# Antibody variants against the CobW C-terminal domain of zinc-regulated GTPase metalloprotein activator 1B

The target was the CobW C-terminal domain of human zinc-regulated GTPase metalloprotein activator 1B. The site comprised several β-strands and their adjoining loops.

Target sequence: IVTITFEVPGNAKEEHLNMFIQNLLWEKNVRNKDNHCMEVIRLKGLVSIKDKSQQVIVQGVHELYDLEETPVSWKDDTERTNRLVLLGRNLDKDILKQLFIATV

Starting antibody Fv: VH: EVQLVQSGAEVKKPGASVKVSCKASGYIFELFEIHWVRQAPGQGLEWIGGIDLEDGETYYRRKFQGRVTMTADTSTSTVYMELSSLRSEDTAVYYCARIFRNIEGDLKLSFYWGQGTLVTVSS VL: DVQVTQSPSSLSASVGDRVTITCRSSQSLLNSFGNNGLSWYLHKPGKAPQLLIYDASSRVYGVPDRFSGSGSGTDFTLTISSLQPEDFATYYCLQVLDTPLTFGQGTKVEIK

Here is the predicted structure of the unmutated complex.
């Protein structure tokens, strides 16, 4: 079991973000370099969604996940940065980061 | 939507205990903290303590240490606050609140609150 | 412990008035990230407290822009630029830098 953390600047497209999470948690079709399925046990994140001024919490435990728009706004004077923390087995940080970048 | 629903009003005698529940819904329970705040008649708001549901760590204001216990049941997404050795000055409305932690990690903010539970301690 | 003191303890005002409430902390609330651990809450009888301002000056989304917060370090101000009938309430500052979290004693705003 490992924990990985990464940051990605930009604004995620909500539909693409949902697809990313669903592939990880529901379809379980994301594989590492050894062709083993990445098993995500916990997912926690703070993300910027395109066309939303509010920070959005991403949370997942096994097959359950939720996106919660919070009443906290992104600061006007800084580039928005998404931060994700994943706990699980067979996780590959570089692959997961690139898949998340594709949502932006 | 995030909701916190508290148990109903209680009437207790001095020396008894009360256990107030706070049922959470609309989010993943284990990833947040629940804190408790009360207001006695004619008084301001007073922080009692909280529980971090990721690791079970509890925090109690010193004046309540030894009389308050906060617990959780993850299977029902419910936090309990038990206050023992009740006195008349414990008469108050008790609120639970979910804590949002700012991305910088230092600040605790309460956007979602339970409806409040009146606890009356009388002879 | 960090103590916060509000002033005034009560005030009466008319609809349309500018209202100013102050909060003073016994020690600086400025953290190493440059944020002040001070929040302002509105509380009406029979209702849960409502967060208005966080980080001293950041308005919660959906809170009317007549509410503003200012200050840094030890001295903070909540301003209501044009008081409305629904603004009759008790207002609290809360320091959230260190546990125990501590509320000011409250400011009751009464509409004339």
């Amino acid at each position: 079991i490992v924990t990985i953390t990464f940051e990605v600047p930009g604004n995620a497209k909500e539909e693409h973000l949902n697809m990313f999470i669903q592939n990880l948690l529901w379809e379980k079709n994301v594989r590492n370099k050894d062709n083993h399925c990445m098993e995500v046990i916990r997912l926690k994140g703070l993300v910027s969604i395109k066309d939303k001024s509010q920070q959005v919490i991403v949370q997942g435990v096994h097959e359950l996940y939720d996106l919660e728009e919070t009443p906290v706004s992104w600061k006007d004077d800084t580039e928005r940065t998404n931060r994700l923390v994943l706990l699980g087995r067979n996780l590959d940080k570089d692959i997961l980061k690139q898949l998340f970048i594709a949502t932006v | 939507e995030v909701q916190l629903v508290q148990s109903g009003a209680e009437v207790k005698k001095p020396g008894a205990s009360v256990k107030v529940s706070c049922k959470a819904s609309g989010y993943i329970f284990e990833l947040f903290e629940i804190h408790w705040v009360r207001q006695a008649p004619g008084q301001g708001l007073e922080w009692i303590g909280g529980i971090d549901l990721e690791d079970g760590e509890t925090y109690y204001r010193r004046k309540f240490q030894g009389r308050v216990t906060m617990t959780a049941d993850t299977s029902t997404s419910t936090v309990y606050m038990e206050l023992s050795s009740l006195r008349s000055e414990d008469t108050a409305v008790y609120y639970c609140a979910r804590i949002f932690r700012n991305i910088e990690g230092d600040l605790k903010l309460s956007f979602y609150w339970g409806q409040g539970t009146l606890v009356t301690v009388s002879s | 412990d960090v103590q916060v003191t509000q002033s005034p303890s009560s005030l009466s005002a008319s609809v349309g008035d500018r209202v100013t409430i102050t909060c003073r902390s016994s020690q600086s609330l400025l953290n190493s990230f440059g944020n002040n651990g001070l929040s302002w809450y509105l509380h009406k009888p029979g209702k849960a407290p409502q967060l208005l301002i966080y980080d001293a000056s950041s308005r919660v989304y959906g809170v009317p822009d007549r509410f503003s917060g200012s200050g840094s370090g030890t001295d903070f101000t909540l301003t209501i630029s044009s008081l409305q009938p629904e603004d009759f309430a008790t207002y609290y500052c809360l320091q959230v830098l260190d546990t125990p979290l501590t509320f000011g004693q409250g400011t009751k705003v009464e509409i004339k």

All structures and binding outcomes were computed, with no experimental measurement behind them. The prefixes H: and L: mark the antibody's heavy and light chains, and unprefixed residues belong to the target. Numbering is sequential along each chain.

(1) Mutating H:leucine 31 to phenylalanine and L:tyrosine 61 to serine was predicted to put the mutant far ahead of the starting design. The start had no reliable pose. Now H:Phe31, in CDR-H1, lay against Gln59, Val61, Leu64, Tyr65 and Asp66, while L:Ser61, in CDR-L2, touched Pro71 and shared a backbone hydrogen bond with it. The broad ring may have anchored the heavy chain, although neither mutation was tested alone. This mutant became the working design.

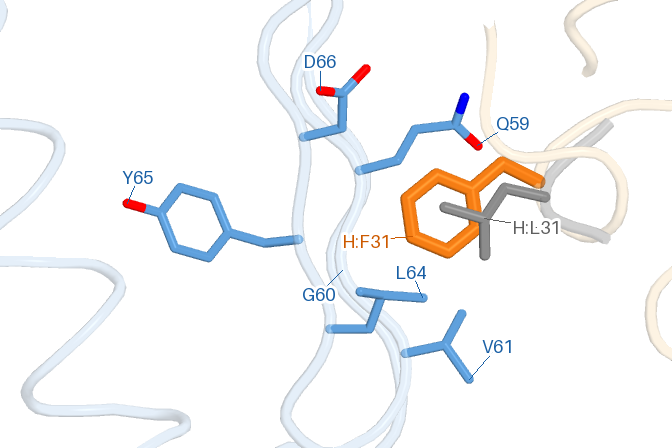
H:leucine 31 (gray, overlaid on the new pose) to phenylalanine (orange), with target residues including Gln59, Val61 and Tyr65 (blue). Only one of the repeated predictions is pictured each time, with dashes for its possible hydrogen bonds; the text counts only contacts that most of the models share.

(2) Judged against the working design, mutating H:glutamate 30 to threonine probably loosened the predicted hold. Neither side chain at this CDR-H1 position touched the target consistently. Neighbouring residues gained contacts, but H:Phe100 left Lys44 and Gln59, so any effect seemed indirect.

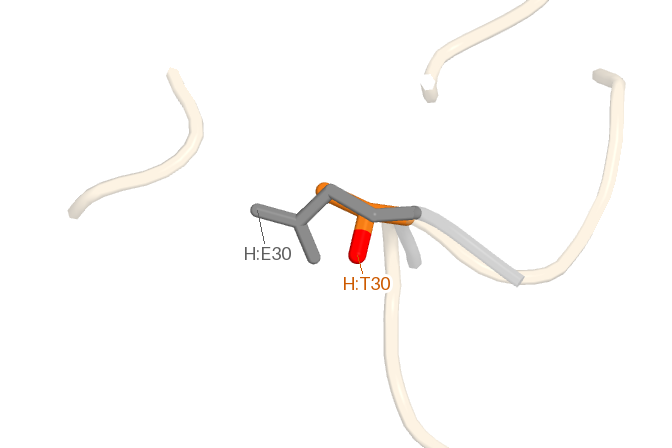
H:glutamate 30 to threonine, with no target residue close enough to draw.

(3) With H:isoleucine 103 and H:glutamate 104 both mutated to leucine, modelled binding probably deteriorated. In CDR-H3, H:Ile103 had rested on Arg42, Lys44 and Val85, and H:Glu104 had hydrogen-bonded to Thr5. The pose shifted, placing H:Leu103 on Lys44 and Gly45, and H:Leu104 on Leu46, Trp74 and Arg83. H:Phe31 meanwhile lost Leu64, Tyr65 and Asp66.

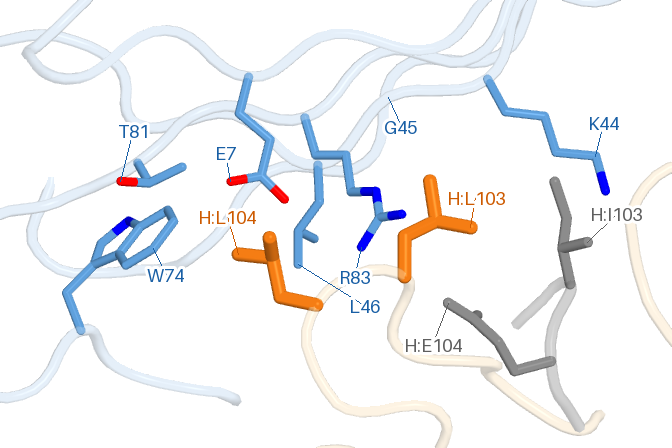
H:isoleucine 103 and H:glutamate 104 to leucine, overlaid on the new pose near Lys44, Leu46, Trp74 and Arg83.

(4) Mutating H:isoleucine 103 and H:glutamate 104 to leucine, and L:serine 61 to tyrosine, was expected to leave binding about level with the working design. Here H:Leu103 kept the isoleucine's partners and added Leu86 and Leu87, while H:Leu104 lay on Thr5 and Val85. L:Tyr61 retained the backbone bond to Pro71, which therefore did not require serine. The mutations were not kept.

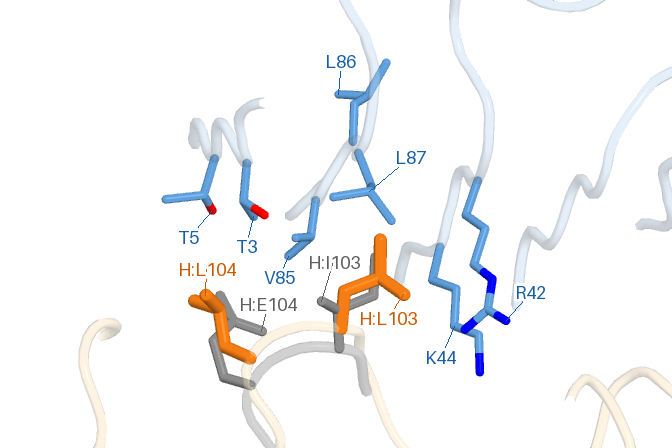
H:isoleucine 103 and H:glutamate 104 to leucine, near Thr5, Arg42, Lys44 and Val85.

(5) Compared with the working design, mutating H:phenylalanine 111 to valine gave a computed hold that was probably looser. This CDR-H3 ring had covered Pro71 and Val72, whereas valine reached only Pro71. L:Tyr54 also lost Val72, suggesting that the smaller side chain left this nonpolar loop less well covered.

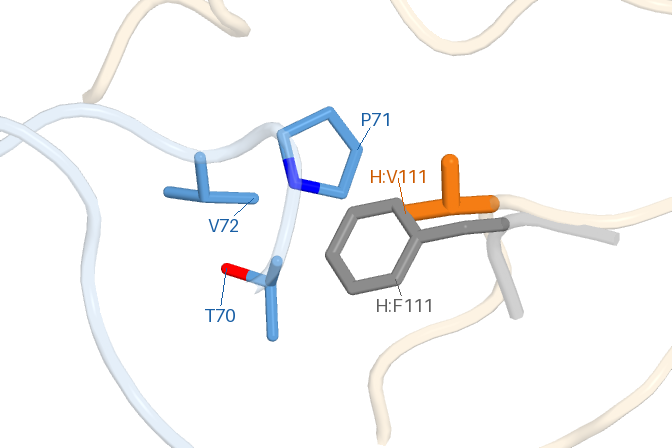
H:phenylalanine 111 to valine, beside Thr70, Pro71 and Val72.

(6) On mutation of H:aspartate 106 to lysine, predicted binding deteriorated sharply. The aspartate, in CDR-H3, had no persistent target contact, yet the mutant could not be placed reliably. Reversing the charge may have disturbed the loop or repelled a site containing Arg42, Lys44 and Arg83.

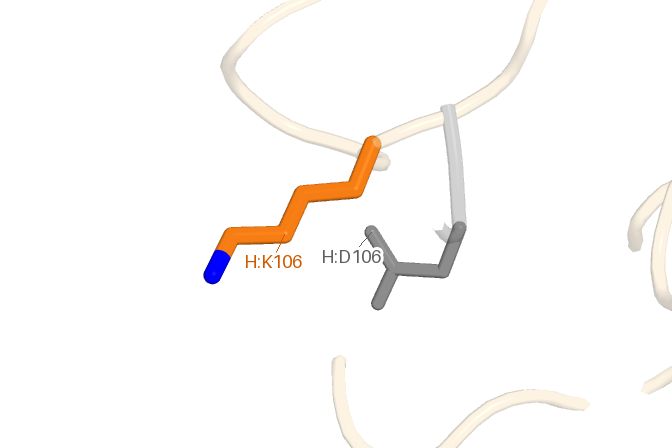
H:aspartate 106 to lysine, overlaid on the new pose, with no target residue in range.

(7) Mutating H:glutamate 104 to proline, H:phenylalanine 111 to tyrosine and L:threonine 99 to lysine was predicted to put the mutant behind the working design. Proline gave up the hydrogen bond to Thr5, and H:Tyr111 touched Pro71 but not Val72. Neither residue at L:99, in CDR-L3, engaged the target. H:Phe100 and H:Ile103 both lost Lys44, possibly because proline constrained their loop.

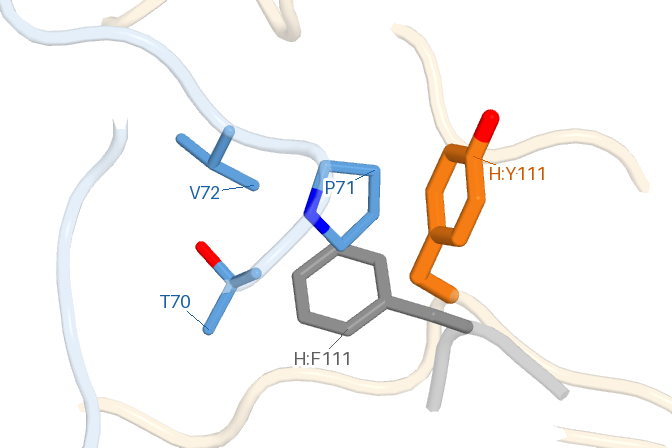
H:phenylalanine 111 to tyrosine, beside Thr70, Pro71 and Val72.

(8) Against the working design, mutating only H:phenylalanine 111 to tyrosine made the modelled hold neither firmer nor looser. The ring kept Pro71, exchanged Val72 for Thr70 and gained a hydrogen bond to Glu68. Either aromatic residue apparently served, so the preceding loss probably involved the other mutations. Phenylalanine was retained.

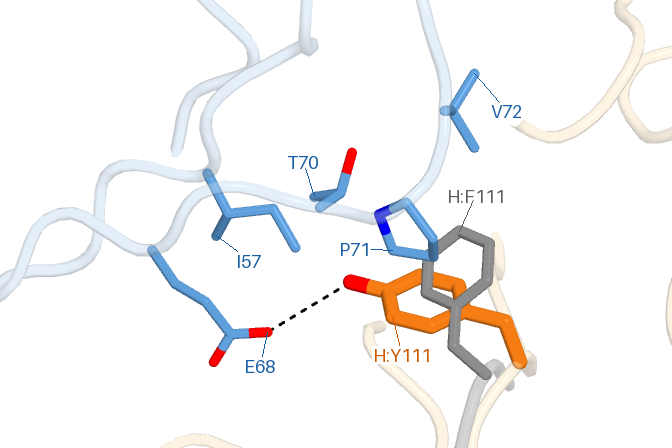
H:phenylalanine 111 to tyrosine, near Glu68, Thr70 and Pro71.

(9) With H:phenylalanine 100 mutated to proline, L:phenylalanine 33 to lysine and L:serine 58 to glutamine, computed binding fell steeply. No dependable pose remained. H:Phe100, in CDR-H3, had lain across Lys44, Ile57 and Gln59, L:Phe33, in CDR-L1, had met Arg83, and L:Ser58 had only grazed Lys75. Removing two rings was a plausible cause, but the effects could not be separated.

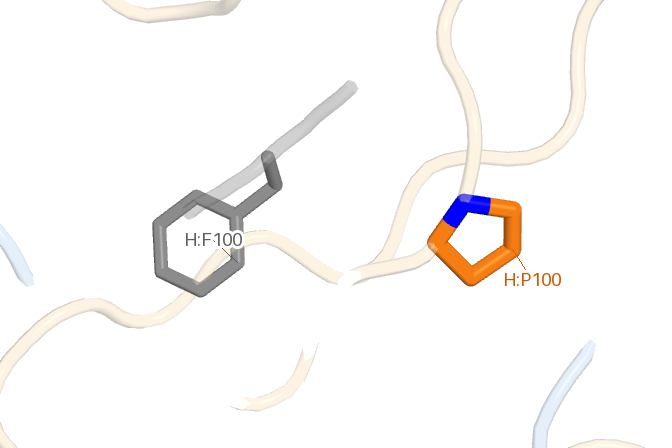
H:phenylalanine 100 to proline, overlaid on the new pose, with no target residue in range.

(10) Mutating H:phenylalanine 32 to asparagine and L:phenylalanine 33 to aspartate was expected to leave the mutant far behind the working design. Its placement became uncertain. H:Phe32 had only brushed Gln59 and Glu68, and L:Phe33 had rested on Arg83. These modest contacts hardly explained so large a loss, and the rings may also have supported their own loops.

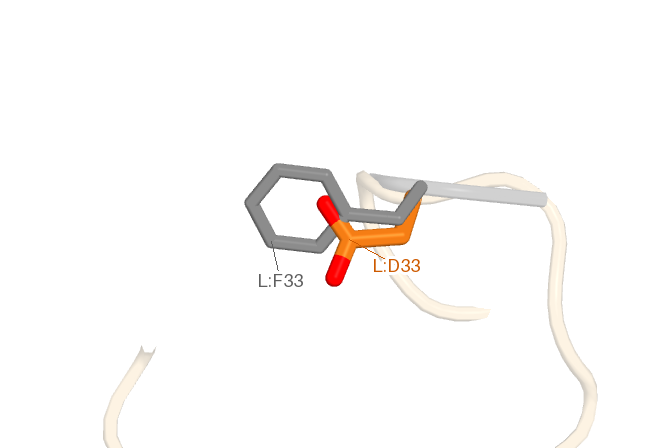
L:phenylalanine 33 to aspartate, overlaid on the new pose, with no target residue in range.

(11) Relative to the working design, mutating L:valine 60 to methionine loosened the predicted hold. Valine, in CDR-L2, had touched Pro71, and methionine reached Val72 as well. However, H:Phe111 lost Pro71, suggesting that the longer side chain competed for the same small surface.

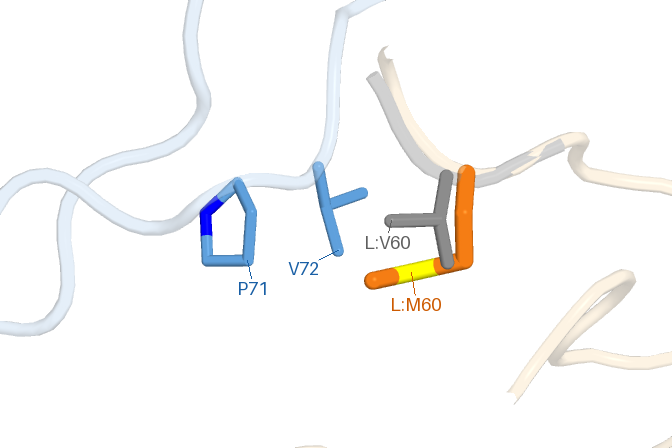
L:valine 60 to methionine, beside Pro71 and Val72.

(12) On mutation of H:phenylalanine 100 to isoleucine, modelled binding deteriorated greatly. Without the ring spanning Lys44, Ile57 and Gln59, no reliable pose was found. Hydrophobicity alone thus seemed insufficient, perhaps because a β-branched side chain could not lie across the strands as a flat ring did.

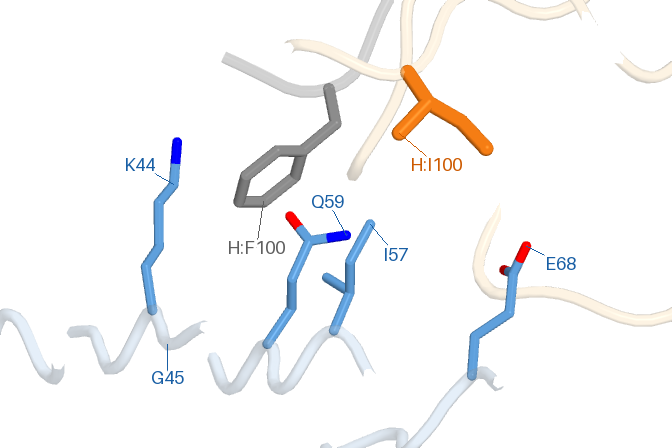
H:phenylalanine 100 to isoleucine, near Lys44, Ile57 and Gln59.

(13) Mutating H:glutamate 30 to threonine, with H:isoleucine 103 and H:glutamate 104 to leucine, was predicted to put the mutant ahead of the working design. H:Leu103 kept Arg42, Lys44 and Val85 and added Leu86. H:Leu104 replaced the Thr5 hydrogen bond with packing against Thr5 and Val85, and L:Phe33 gained Glu7 and Val85. H:Thr30 made no lasting contact. Both parts had probably been unfavourable separately (mutants 2 and 3), and the contacts did not explain their interdependence. All three mutations were carried forward.

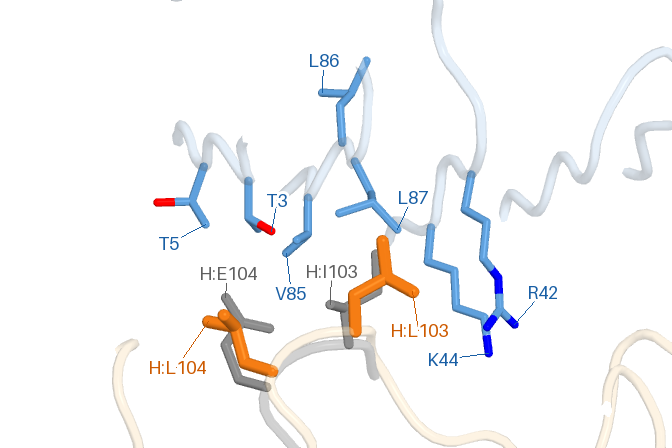
H:isoleucine 103 and H:glutamate 104 to leucine, near Thr5, Arg42, Val85 and Leu86.

(14) Judged against this new working design, mutating H:leucine 103 to proline gave a looser computed hold. The pose shifted, and proline touched Lys44 and Gly45 without reaching Arg42, Val85 or Leu86. H:Phe100 also left Lys44 and Gln59. Proline was probably too short or too rigid to replace leucine.

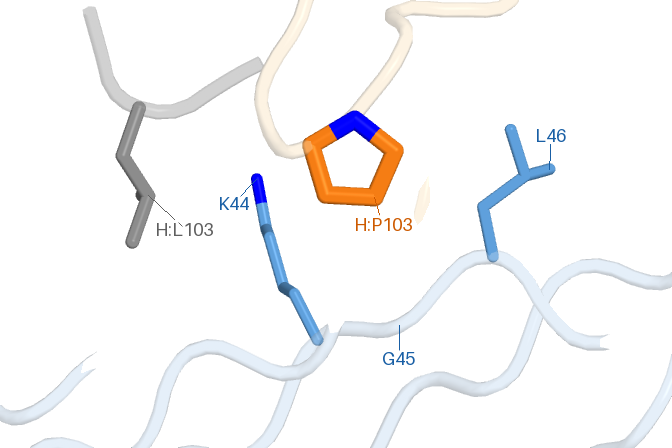
H:leucine 103 to proline, overlaid on the new pose near Lys44, Gly45 and Leu46.

(15) With L:phenylalanine 33 mutated to lysine, predicted binding declined. The ring had packed against Glu7, Arg83 and Val85, whereas lysine only skimmed Thr5, Glu7 and Arg83. A flexible cation presumably made a poorer neighbour for Arg83 than an aromatic face did.

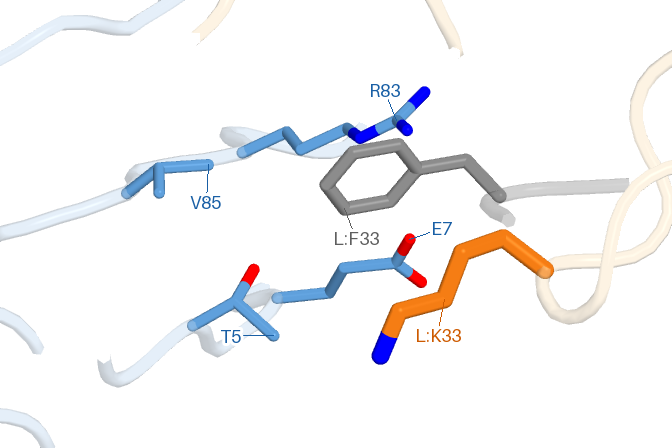
L:phenylalanine 33 to lysine, near Thr5, Glu7, Arg83 and Val85.

(16) Mutating H:glycine 105 to threonine was expected to bring the mutant out ahead of the working design. Neither residue touched the target steadily, but the pose moved. H:Leu103 now lay on Lys44, Gly45 and Leu46, and H:Leu104 on Leu46, Trp74, Thr81 and Arg83. H:Glu54, in CDR-H2, gained a salt bridge to Lys44, H:Phe32 reached Ile57, and H:Phe31 gained Gly60 while leaving Leu64, Tyr65 and Asp66. Threonine, being less flexible than glycine, may have favoured a different CDR-H3 shape. The mutation joined the working design.

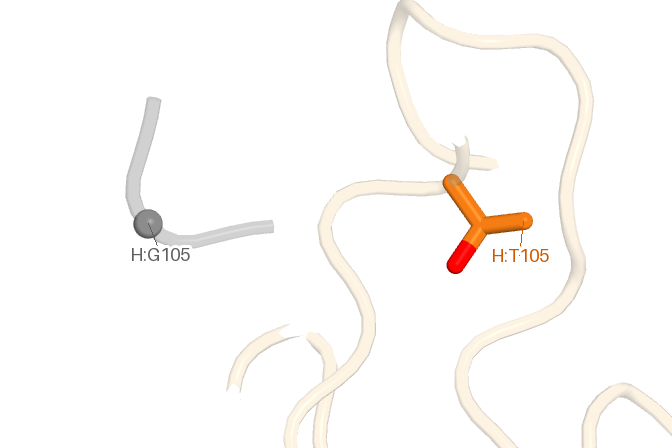
H:glycine 105 to threonine, overlaid on the new pose, with no target residue in range.

(17) Compared with that design, mutating H:isoleucine 28 to threonine and H:asparagine 102 to serine loosened the modelled hold. In CDR-H1, H:Thr28 traded Gln59 for Leu64 and hydrogen bonds to Asp66. In CDR-H3, H:Ser102 lost the hydrogen bond to Gln55 and scarcely reached Leu46. The salt bridge from H:Glu54 to Lys44 also disappeared. The new bonds apparently did not compensate, although neither mutation could be singled out.

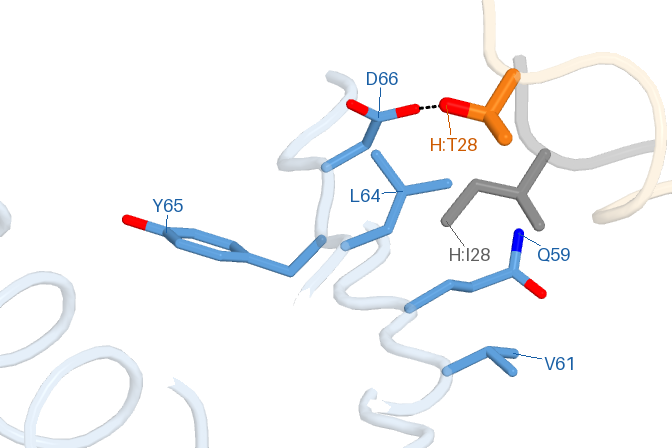
H:isoleucine 28 to threonine, near Gln59, Leu64 and Asp66.

(18) With H:isoleucine 99 mutated to leucine, and H:leucine 103 and H:leucine 104 to proline, computed binding deteriorated severely. Position H:99 had no steady contact before or after. H:Pro103 kept only Gly45, and H:Pro104 lost Trp74 and Thr81, although its backbone hydrogen-bonded to Arg83. Consecutive prolines plausibly reduced packing and distorted CDR-H3, but a contribution from H:Leu99 was not excluded.

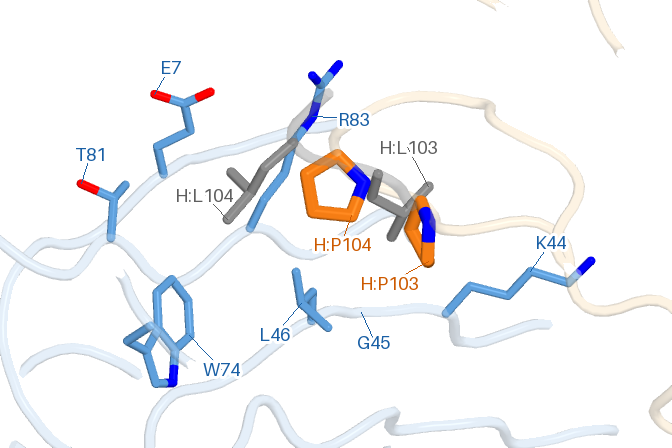
H:leucine 103 and H:leucine 104 to proline, near Gly45, Leu46, Trp74 and Arg83.

Mutant 16 was the best overall, with a confidently modelled interface and predicted binding far better than the start. It carried H:Thr30, H:Phe31, H:Leu103, H:Leu104, H:Thr105 and L:Ser61.

Final antibody Fv: VH: EVQLVQSGAEVKKPGASVKVSCKASGYIFTFFEIHWVRQAPGQGLEWIGGIDLEDGETYYRRKFQGRVTMTADTSTSTVYMELSSLRSEDTAVYYCARIFRNLLTDLKLSFYWGQGTLVTVSS VL: DVQVTQSPSSLSASVGDRVTITCRSSQSLLNSFGNNGLSWYLHKPGKAPQLLIYDASSRVSGVPDRFSGSGSGTDFTLTISSLQPEDFATYYCLQVLDTPLTFGQGTKVEIK

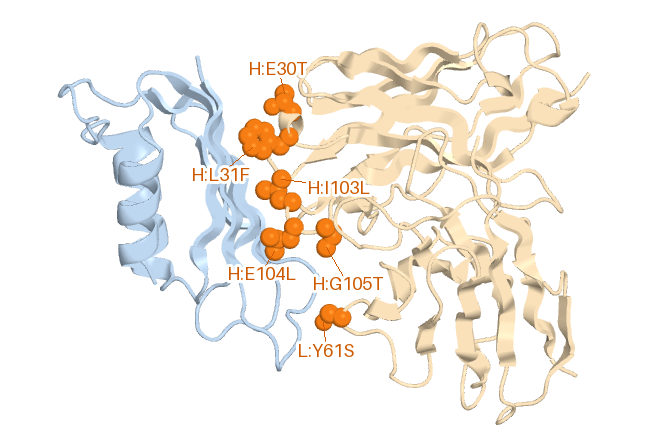
The final complex, with the target pale blue, the antibody pale orange and side chains differing from the start as orange spheres.

The predictions favoured aromatic and aliphatic side chains laid across the target's strands. These were H:Phe31 over Arg42 to Lys44 and Gln59 to Val61, H:Phe32 and H:Phe100 around Ile57, and leucines at H:103 and H:104 around Leu46. The leucines helped in combination with H:Thr30, and H:Thr105 added a further gain. Polar contacts ran from H:Glu54 to Arg42 and Lys44, H:Arg98 to Glu68, and H:Asn102 to Gln55. At the loop containing Pro71 and Val72, the models favoured an aromatic residue at H:111, compact valine at L:60 and a backbone hydrogen bond from L:61.

The predictions disfavoured removing the ring at H:100, proline at H:103, methionine at L:60, and lysine at H:106 or L:33. Extra contacts did not ensure better predicted binding, and positions with no steady contact could still change it substantially.